The starting design was an antibody Fv directed at a TrmB N-terminal domain-containing transcription regulator from Desulfoluna, of which the sequence below may be a single domain. Every structure and outcome here is an in silico prediction, based on a model's assessment of the interface rather than on measurement.

Target: MHMDQKIFTLGLPTETVSCYLLLTGLADQDLPLTRRGVEPLWAGDAAGFHAALGELERRGVIAIPEEADAPLRLLPPEMWRD

Starting design: VH: EVQLVESGGGLVQPGGSLRLSCAASGFTLSNLLMSWVRQAPGKGLEWVSVILAKVLINYADSVKGRFTISRHNSKNTLYLQMNSLRAEDTAVYYCARLVGDDLVWGQGTTVTVSS VL: DIVMTQSPSFLSASVGDRVTITCRASQGISIVVAWYQQKPGKAPKLLIYANDKLQSGVPSRFSGSGSGTEFTLTISSLQPEDFATYYCQQLFFHLRSTFGQGTKLEIK

Structure prediction before any mutation:
Amino acid sequence: MHMDQKIFTLGLPTETVSCYLLLTGLADQDLPLTRRGVEPLWAGDAAGFHAALGELERRGVIAIPEEADAPLRLLPPEMWRD
Amino acid sequence: EVQLVESGGGLVQPGGSLRLSCAASGFTLSNLLMSWVRQAPGKGLEWVSVILAKVLINYADSVKGRFTISRHNSKNTLYLQMNSLRAEDTAVYYCARLVGDDLVWGQGTTVTVSS
Amino acid sequence: DIVMTQSPSFLSASVGDRVTITCRASQGISIVVAWYQQKPGKAPKLLIYANDKLQSGVPSRFSGSGSGTEFTLTISSLQPEDFATYYCQQLFFHLRSTFGQGTKLEIK
């Protein structure tokens, strides 16, 4: 329900797509999407996680709040660039 | 070079167990969506299971409760534990990276479940 | 689950023919598919990803089209090496994926 398949059309790297699918999977389970809450669930290193989030933000897929305890926002596909 | 190599297939009796391994090279699989897909002799492709991160796992209904997907991040290896095997589980099993800009399949490992 | 239905299941054609294979999703809006070629004893080979994007190294006679719930793989001029089985795949939805039943393309 939170996932949109347009994510597969953006030419994103496997790691970045996997990050998006993690976020939407957690959202579908009503789990928090805070960076502090999600990072421990990410099986890779922290730098990779933050790089993936940055790419999703640059493409308009998510909005990253200033505070790590504030939830990430999943943006509607019409806001996604390219 | 990005590569996936499956192993652990073989002949097993109904009700038996088998663990498949999938070694990844050229990339780190720990934070990626990774899948098992199988193909019974003369039949089409059937998605079996997916793992993403530490917590998101799903299975085809035909294997749920009998198969367990996992991975060992320091070994860069994906696993499929298969219990309570049935004749209809006879297939070539592929591990695969099926999302992103470069999709990758292994060569497959054959599982035969027969008396 | 989204059921992917391919048509035809079997196709006989001659070298040089234009071939079209269709895949229909049972539900969903804006489904995204991949197309694969598979020869006996080999792993599937990706041809088309994201509905219409040609994979690197795949001949340009292969093309993908479609949107919504109906998708098409086209081979513009069939070559001897194209006789194989073709699959569509709905990429992940609710962390599940599904494949079409396959289309076997044989020489006439």
């Amino acid at each position: 329900m939170h996932m949109d398949q347009k994510i597969f059309t953006l030419g994103l790297p496997t790691e970045t797509v996997s990050c998006y699918l993690l976020l939407t999977g957690l959202a579908d389970q009503d789990l928090p999407l805070t960076r502090r809450g999600v990072e421990p669930l990410w099986a890779g290193d922290a730098a990779g996680f933050h790089a993936a989030l940055g790419e999703l933000e640059r493409r308009g897929v998510i909005a990253i709040p200033e505070e790590a305890d504030a939830p990430l926002r999943l943006l509607p596909p019409e806001m996604w660039r390219d | 070079e990005v590569q996936l190599v499956e192993s652990g297939g073989g002949l097993v009796q109904p009700g038996g167990s088998l663990r498949l391994s999938c070694a990844a090279s050229g990339f780190t699989l720990s934070n990626l969506l990774m899948s098992w897909v199988r193909q019974a002799p003369g039949k089409g492709l059937e998605w079996v299971s997916v793992i993403l991160a530490k917590v998101l796992i799903n299975y085809a209904d035909s294997v749920k409760g009998r198969f367990t997907i996992s991975r060992h991040n320091s070994k860069n290896t994906l696993y499929l534990q298969m219990n309570s095997l049935r004749a209809e589980d006879t297939a070539v099993y592929y591990c695969a990276r099926l999302v992103g800009d470069d999709l990758v399949w292994g060569q497959g490992t054959t599982v035969t479940v027969s008396s | 689950d989204i059921v992917m239905t391919q048509s035809p299941s079997f196709l006989s054609a001659s070298v040089g023919d234009r071939v079209t294979i269709t895949c229909r999703a049972s539900q969903g809006i804006s489904i995204v598919v991949a197309w694969y070629q598979q020869k006996p004893g080999k792993a599937p080979k990706l041809l088309i990803y994201a509905n219409d994007k040609l994979q690197s190294g795949v001949p340009s006679r292969f093309s993908g089209s479609g949107s919504g719930t109906e998708f098409t793989l086209t081979i513009s001029s069939l070559q001897p090496e194209d006789f194989a089985t073709y699959y569509c795949q709905q990429l992940f939805f609710h962390l599940r994926s599904t494949f079409g039943q396959g289309t076997k393309l044989e020489i006439k």

H: and L: mark heavy- and light-chain residues, target residues have no prefix, and numbering runs sequentially along each chain.

CDR-H1 lay against the helix bearing Thr14, Glu15 and Ser18 and reached across to Trp42, Ala43 and Gly44. CDR-H2 covered a hydrophobic patch around Leu21, Leu22 and Leu41, while CDR-H3 met Phe8, Leu12, Thr14 and Val17. The light chain sat at the target's N-terminal end, on Met1, Gln5, Phe8 and Thr9. Each candidate was built on, and compared with, the best design so far, called the template.

The first candidate changed L:Ser30 to Asn in CDR-L1, where the serine only grazed Gln5. Predicted binding was improved, and the candidate became the template. The asparagine also hardly reached Gln5. Elsewhere, H:Asp101 gained packing on Pro13 and L:Lys53 on Thr9, while L:Val32 lost its backbone hydrogen bond to Gln5. The benefit may have come from a small resettling of the interface, since the new side chain's own contacts did not explain it.

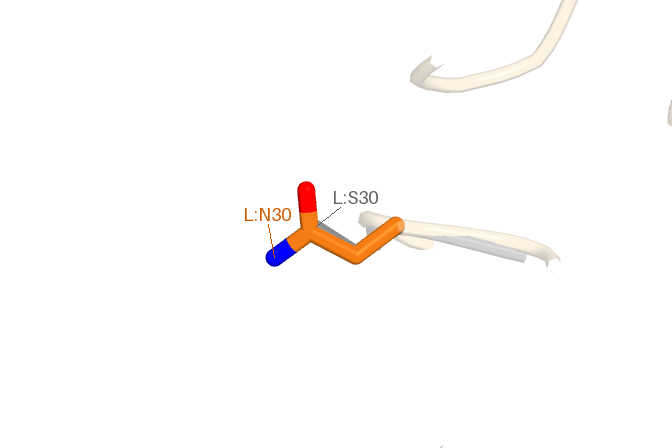
L:Ser30 to Asn, with the old side chain gray and the new one orange; target residues are blue in the close-ups, though none is near enough to appear here. Each close-up shows one of several predicted models, with close polar atoms joined by dashes; only those that persist from model to model count as bonds in the text.

In CDR-L3, L:His94 rested on Met1 and was changed to Phe. The modelled interaction got weaker. Phenylalanine still packed on Met1, and the L:Val32 hydrogen bond returned, but H:Asp101 left Pro13. A smaller, polar ring may be better suited to this probably exposed end of the target.

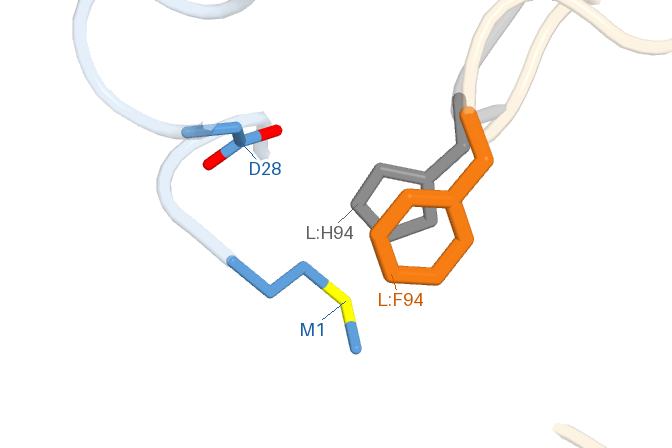
L:His94 to Phe, shown with Met1 and Asp28.

Next came H:Gly100 to Leu in CDR-H3. The glycine lay in faint contact with Leu12, Pro13, Thr14 and Val17. The substitution was predicted to be severely damaging. Leucine packed on Phe8, but CDR-H1 lost the hydrogen bonds from H:Ser30 to Ala43, H:Asn31 to Glu15 and H:Leu33 to Ser18, with the H:Asn31 backbone bonding to Ser18 instead. Glycine probably let the loop lie close to the target, whereas a side chain forced a different fit.

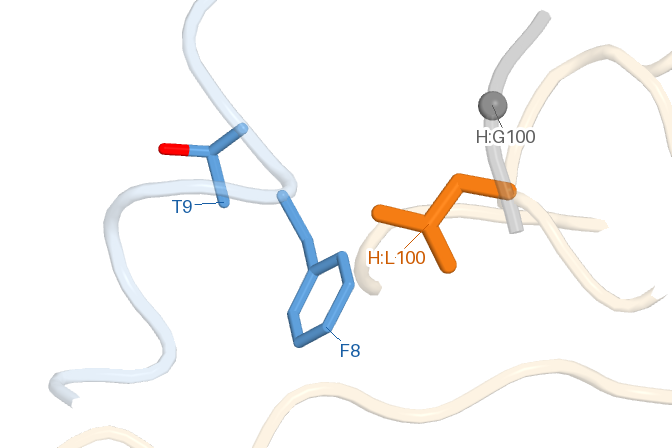
H:Gly100 to Leu with Phe8 and Thr9, the old binder overlaid on the new pose.

H:Ser30, which packed on Ala43 and hydrogen-bonded to its backbone, was changed to Phe. This candidate was predicted to bind far worse. The ring kept the packing but not the hydrogen bond, and the contact between H:Asp101 and Pro13 also disappeared. The exposed backbone of this target loop seemed to favor a small polar partner over extra hydrophobic surface.

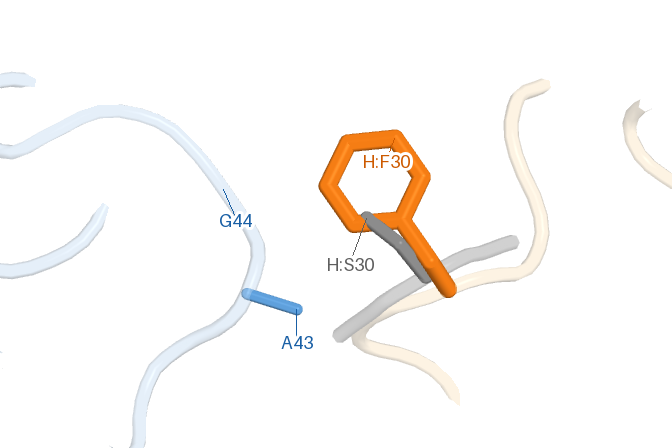
H:Ser30 to Phe, shown with Ala43 and Gly44.

Another candidate took H:Ala53 to Phe in CDR-H2, where the alanine's methyl group touched Leu22. Predicted binding was sharply reduced. Phenylalanine reached both Leu22 and Trp42, but H:Ser30 came away from Ala43, and H:Asn31 traded its Glu15 hydrogen bond for bonds to Ser18 and Ala43. The ring probably needed more room than the site offered and displaced the neighboring CDR-H1.

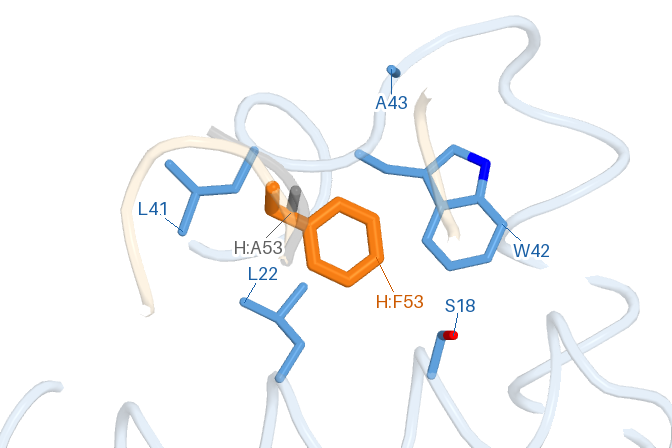
H:Ala53 to Phe among Ser18, Leu22, Leu41, Trp42 and Ala43.

L:Phe92 to Tyr added a hydroxyl to a CDR-L3 ring that brushed Met3, Gln5 and Phe8. It was predicted to diminish binding. Tyrosine stayed loosely beside Met3 and Gln5 but no longer reached Phe8, and the packing on Pro13 and Thr9 gained with L:Asn30 was lost. Despite its light contact, the phenylalanine may have helped position the Fv.

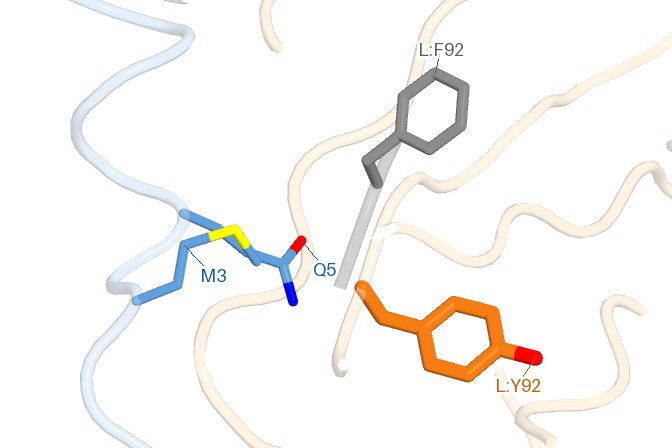
L:Phe92 to Tyr with Met3 and Gln5, the old binder overlaid on the new pose.

The following substitution, H:Ala53 to Gly, removed the methyl group that touched Leu22. The modelled interaction got stronger, so the glycine was carried forward with L:Asn30. It only skimmed Leu41, Trp42 and Ala43, but the adjacent H:Lys54 now packed on Pro40, and L:Val32 regained its backbone hydrogen bond to Gln5. Less bulk, or glycine's greater backbone freedom, probably let CDR-H2 settle closer, which would also fit the result with phenylalanine.

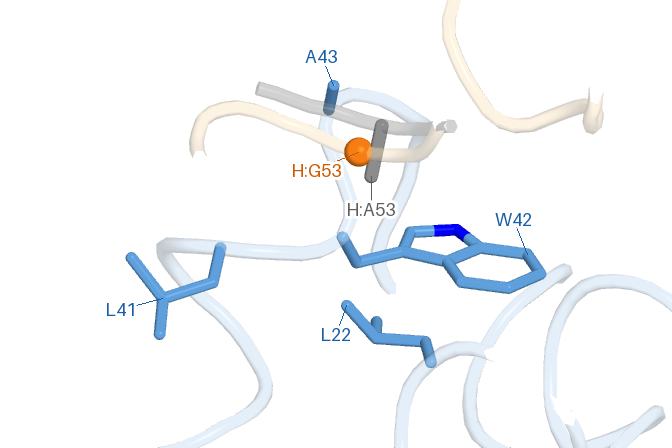
H:Ala53 to Gly, shown with Leu22, Leu41, Trp42 and Ala43.

L:Val32 to Phe enlarged a CDR-L1 residue that packed on Gln5, Phe8 and Thr9 and made a backbone hydrogen bond to Gln5. The candidate was predicted to bind much worse. No reliable bound arrangement emerged, so new contacts could not be assigned. Valine was already closely fitted against this helix, and a ring may simply have had nowhere to go.

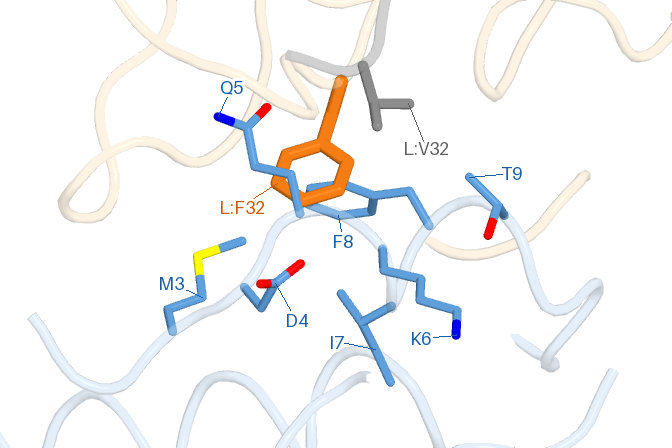
L:Val32 to Phe with target residues Met3 through Thr9, the variant overlaid on the earlier design's pose.

The framework residue L:Tyr49, in marginal contact with Phe8, was changed to Lys. Predicted binding was reduced. Lysine made no consistent contact with the target, and little else explained the result. A flexible, charged side chain may have been a poorer neighbor for Phe8, or a poorer support for the nearby loops.

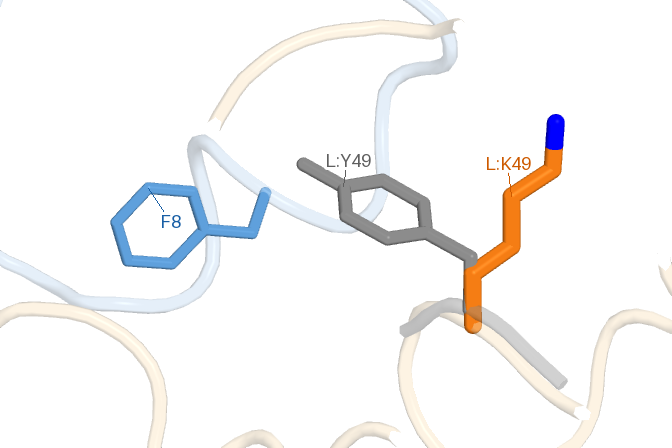
L:Tyr49 to Lys, shown with Phe8.

H:Asn31 to Ser shortened a CDR-H1 residue that hydrogen-bonded to Glu15 and lay on Trp42 and Gly44. This was predicted to be advantageous, and the serine joined L:Asn30 and H:Gly53 in the template. It kept the hydrogen bond and the Trp42 contact, and packed on Glu15 in place of Gly44. A short hydroxyl side chain probably satisfied the carboxylate while fitting more easily between helix and loop.

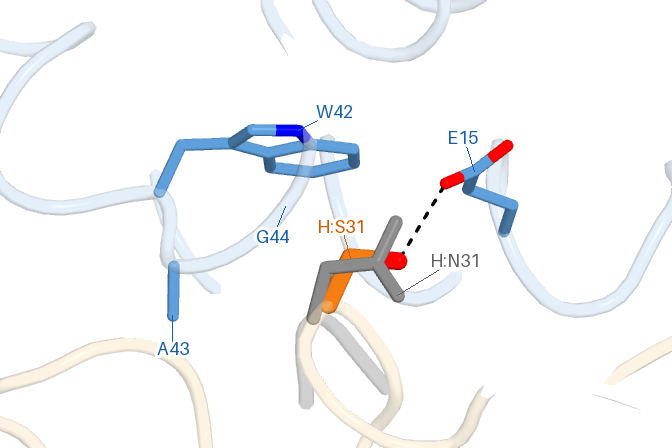
H:Asn31 to Ser, shown with Glu15, Trp42, Ala43 and Gly44.

L:Phe92, still only lightly touching Met3, Gln5 and Phe8, was then changed to Lys. The modelled interaction weakened. Lysine packed on Met3 and hydrogen-bonded to its backbone, and new bonds linked L:Asn51 to Gln5 and H:Asn73 to Ala43. However, H:Ser30 lost its bond to Ala43, H:Lys54 moved from Pro40 to Trp42, and H:Arg97 left Thr14. As with tyrosine, a more polar residue here appeared to shift the wider interface at a net cost.

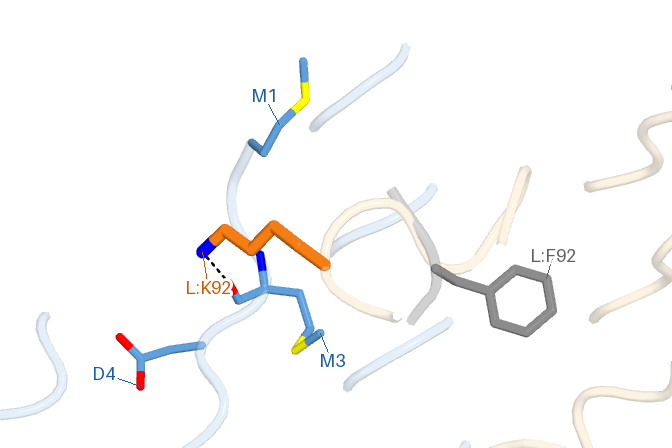
L:Phe92 to Lys with Met1, Met3 and Asp4, the old binder overlaid on the new pose.

Its neighbor L:Phe93, which by now packed on Gln5, was changed to Trp. The substitution was predicted to be tolerated, with binding essentially unchanged, and the template kept phenylalanine. Tryptophan made the same Gln5 contact and gained no other, suggesting room for a larger ring but little for it to engage.

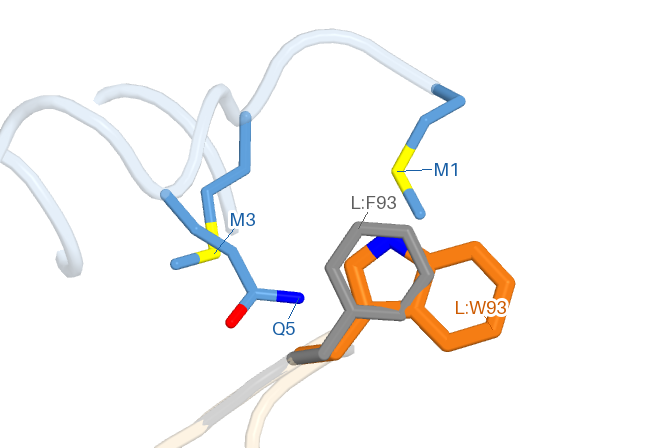
L:Phe93 to Trp, shown with Met1, Met3 and Gln5.

H:Gly53 to Trp placed an indole where glycine had skimmed Leu41, Trp42 and Ala43. It was predicted to diminish binding greatly. Tryptophan packed on Leu22, Trp42 and Ala43, and some contacts appeared elsewhere, but the hydrogen bonds from H:Ser30 to Ala43 and H:Ser31 to Glu15 both broke. Phenylalanine had disrupted the equivalent pair, supporting the idea that bulk here pushed CDR-H1 out of place.

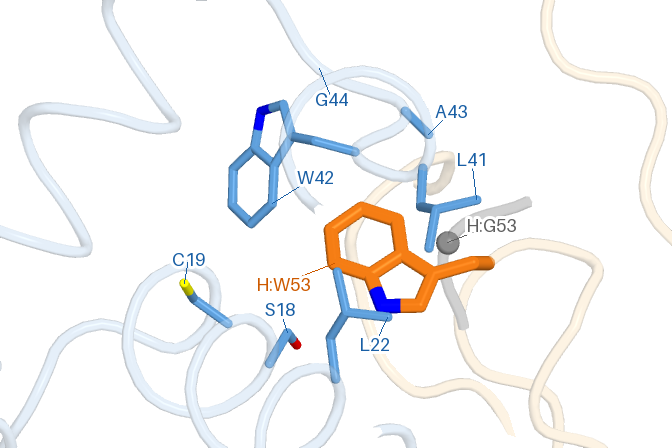
H:Gly53 to Trp among Ser18, Cys19, Leu22 and the stretch from Leu41 to Gly44.

H:Ser31, hydrogen-bonded to Glu15 and packed against both it and Trp42, was changed to Trp. Predicted binding fell steeply. The indole spread over Glu15, Trp42, Gly44, Asp45 and Gly48 but made no hydrogen bond to Glu15. Covering a carboxylate while removing its polar partner probably cost more than the added surface returned, consistent with serine and asparagine both faring better.

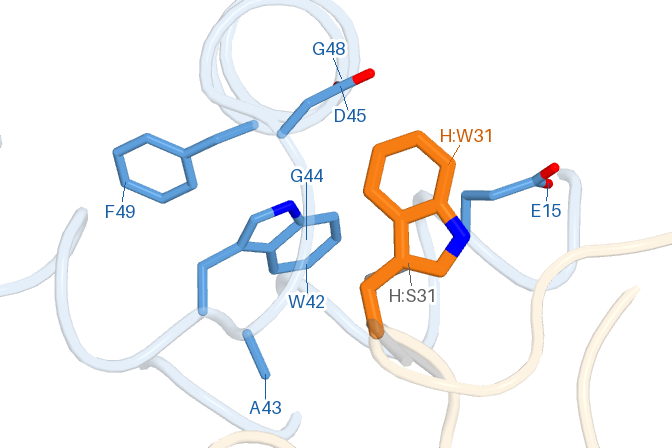
H:Ser31 to Trp, shown with Glu15, Trp42 through Asp45, Gly48 and Phe49.

L:Val32 to Pro altered the residue that sat on Gln5, Phe8 and Thr9 and bonded to Gln5 through its backbone. This candidate was predicted to bind worse. Proline retained only the Phe8 contact. New hydrogen bonds joined L:Asn30 to Asp4 and H:Asn73 to Ala43, but H:Ser30 lost its Ala43 bond, H:Lys54 exchanged Pro40 for Trp42, and H:Arg97 left Thr14. Proline constrains the backbone and lacks an amide hydrogen, so it may have reshaped the loop. Together with the phenylalanine result, this suggested a site closely matched to valine.

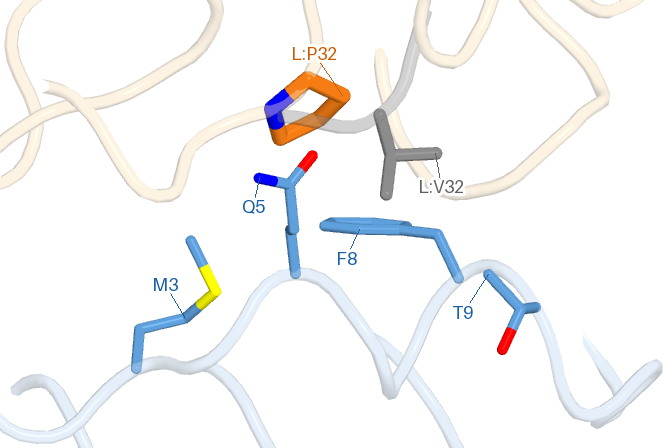
L:Val32 to Pro, shown with Met3, Gln5, Phe8 and Thr9.

H:Leu56 to Arg changed a CDR-H2 residue that lay on Leu22, Gly25 and Leu26. The modelled interaction became far weaker. Arginine still touched Leu22 and Gly25 but lost Leu26, and a new hydrogen bond from H:Asn73 to the Ala43 backbone did not compensate. The likely cause was a charge placed on a hydrophobic helix face without a salt bridge to offset it.

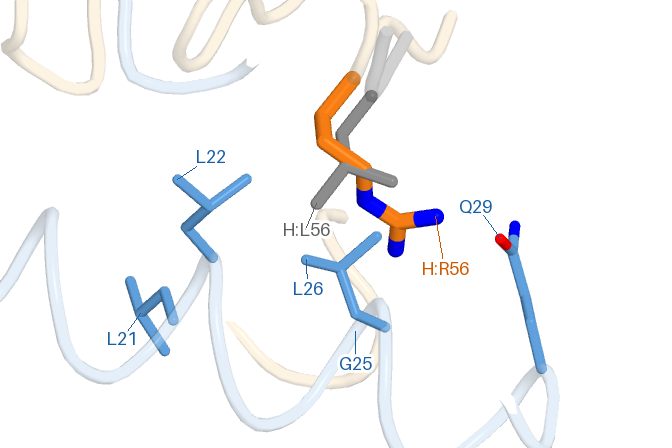
H:Leu56 to Arg, shown with Leu21, Leu22, Gly25, Leu26 and Gln29.

The best design overall combined L:Ser30 to Asn, H:Ala53 to Gly and H:Asn31 to Ser. It was predicted to bind far better than the starting design, with a confidently modelled interface.

Final design: VH: EVQLVESGGGLVQPGGSLRLSCAASGFTLSSLLMSWVRQAPGKGLEWVSVILGKVLINYADSVKGRFTISRHNSKNTLYLQMNSLRAEDTAVYYCARLVGDDLVWGQGTTVTVSS VL: DIVMTQSPSFLSASVGDRVTITCRASQGINIVVAWYQQKPGKAPKLLIYANDKLQSGVPSRFSGSGSGTEFTLTISSLQPEDFATYYCQQLFFHLRSTFGQGTKLEIK

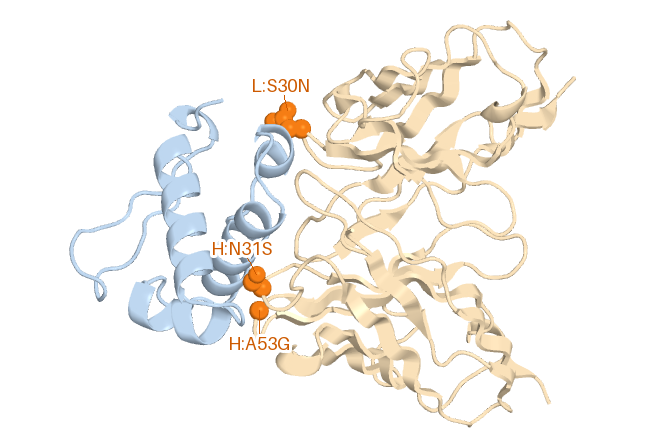
The whole final complex, with the target pale blue, the binder pale orange and the side chains that differ from the start as orange spheres.

For this target, the predictions favored a close fit with small residues at the tight spots: glycine at H:53 and H:100, and serine at H:30 and H:31 to hydrogen-bond with the Ala43 backbone and Glu15. They favored leucine at H:56 on the hydrophobic face around Leu22 and Leu26, and a compact valine at L:32 against Gln5, Phe8 and Thr9. Around the edges, the preferred residues were asparagine at L:30, tyrosine at L:49, phenylalanine at L:92 and histidine at L:94, while L:93 accepted either phenylalanine or tryptophan.

The rest of the modelled interface rested largely on positions that were never varied. These included nonpolar packing by H:Leu32, H:Leu52, H:Val55, H:Val99 and L:Leu91, and hydrogen bonds from the backbones of H:Leu33, H:Lys54, H:Val99 and H:Asp101 to Ser18, Leu41, Thr14 and Leu12, respectively.

The predictions argued against bulky side chains at H:30, H:31, H:53, H:100 and L:32, proline at L:32, and positive charge at H:56, L:49 and L:92. Above all, they disfavored adding contact at the expense of the CDR-H1 hydrogen bonds to Glu15 and Ala43.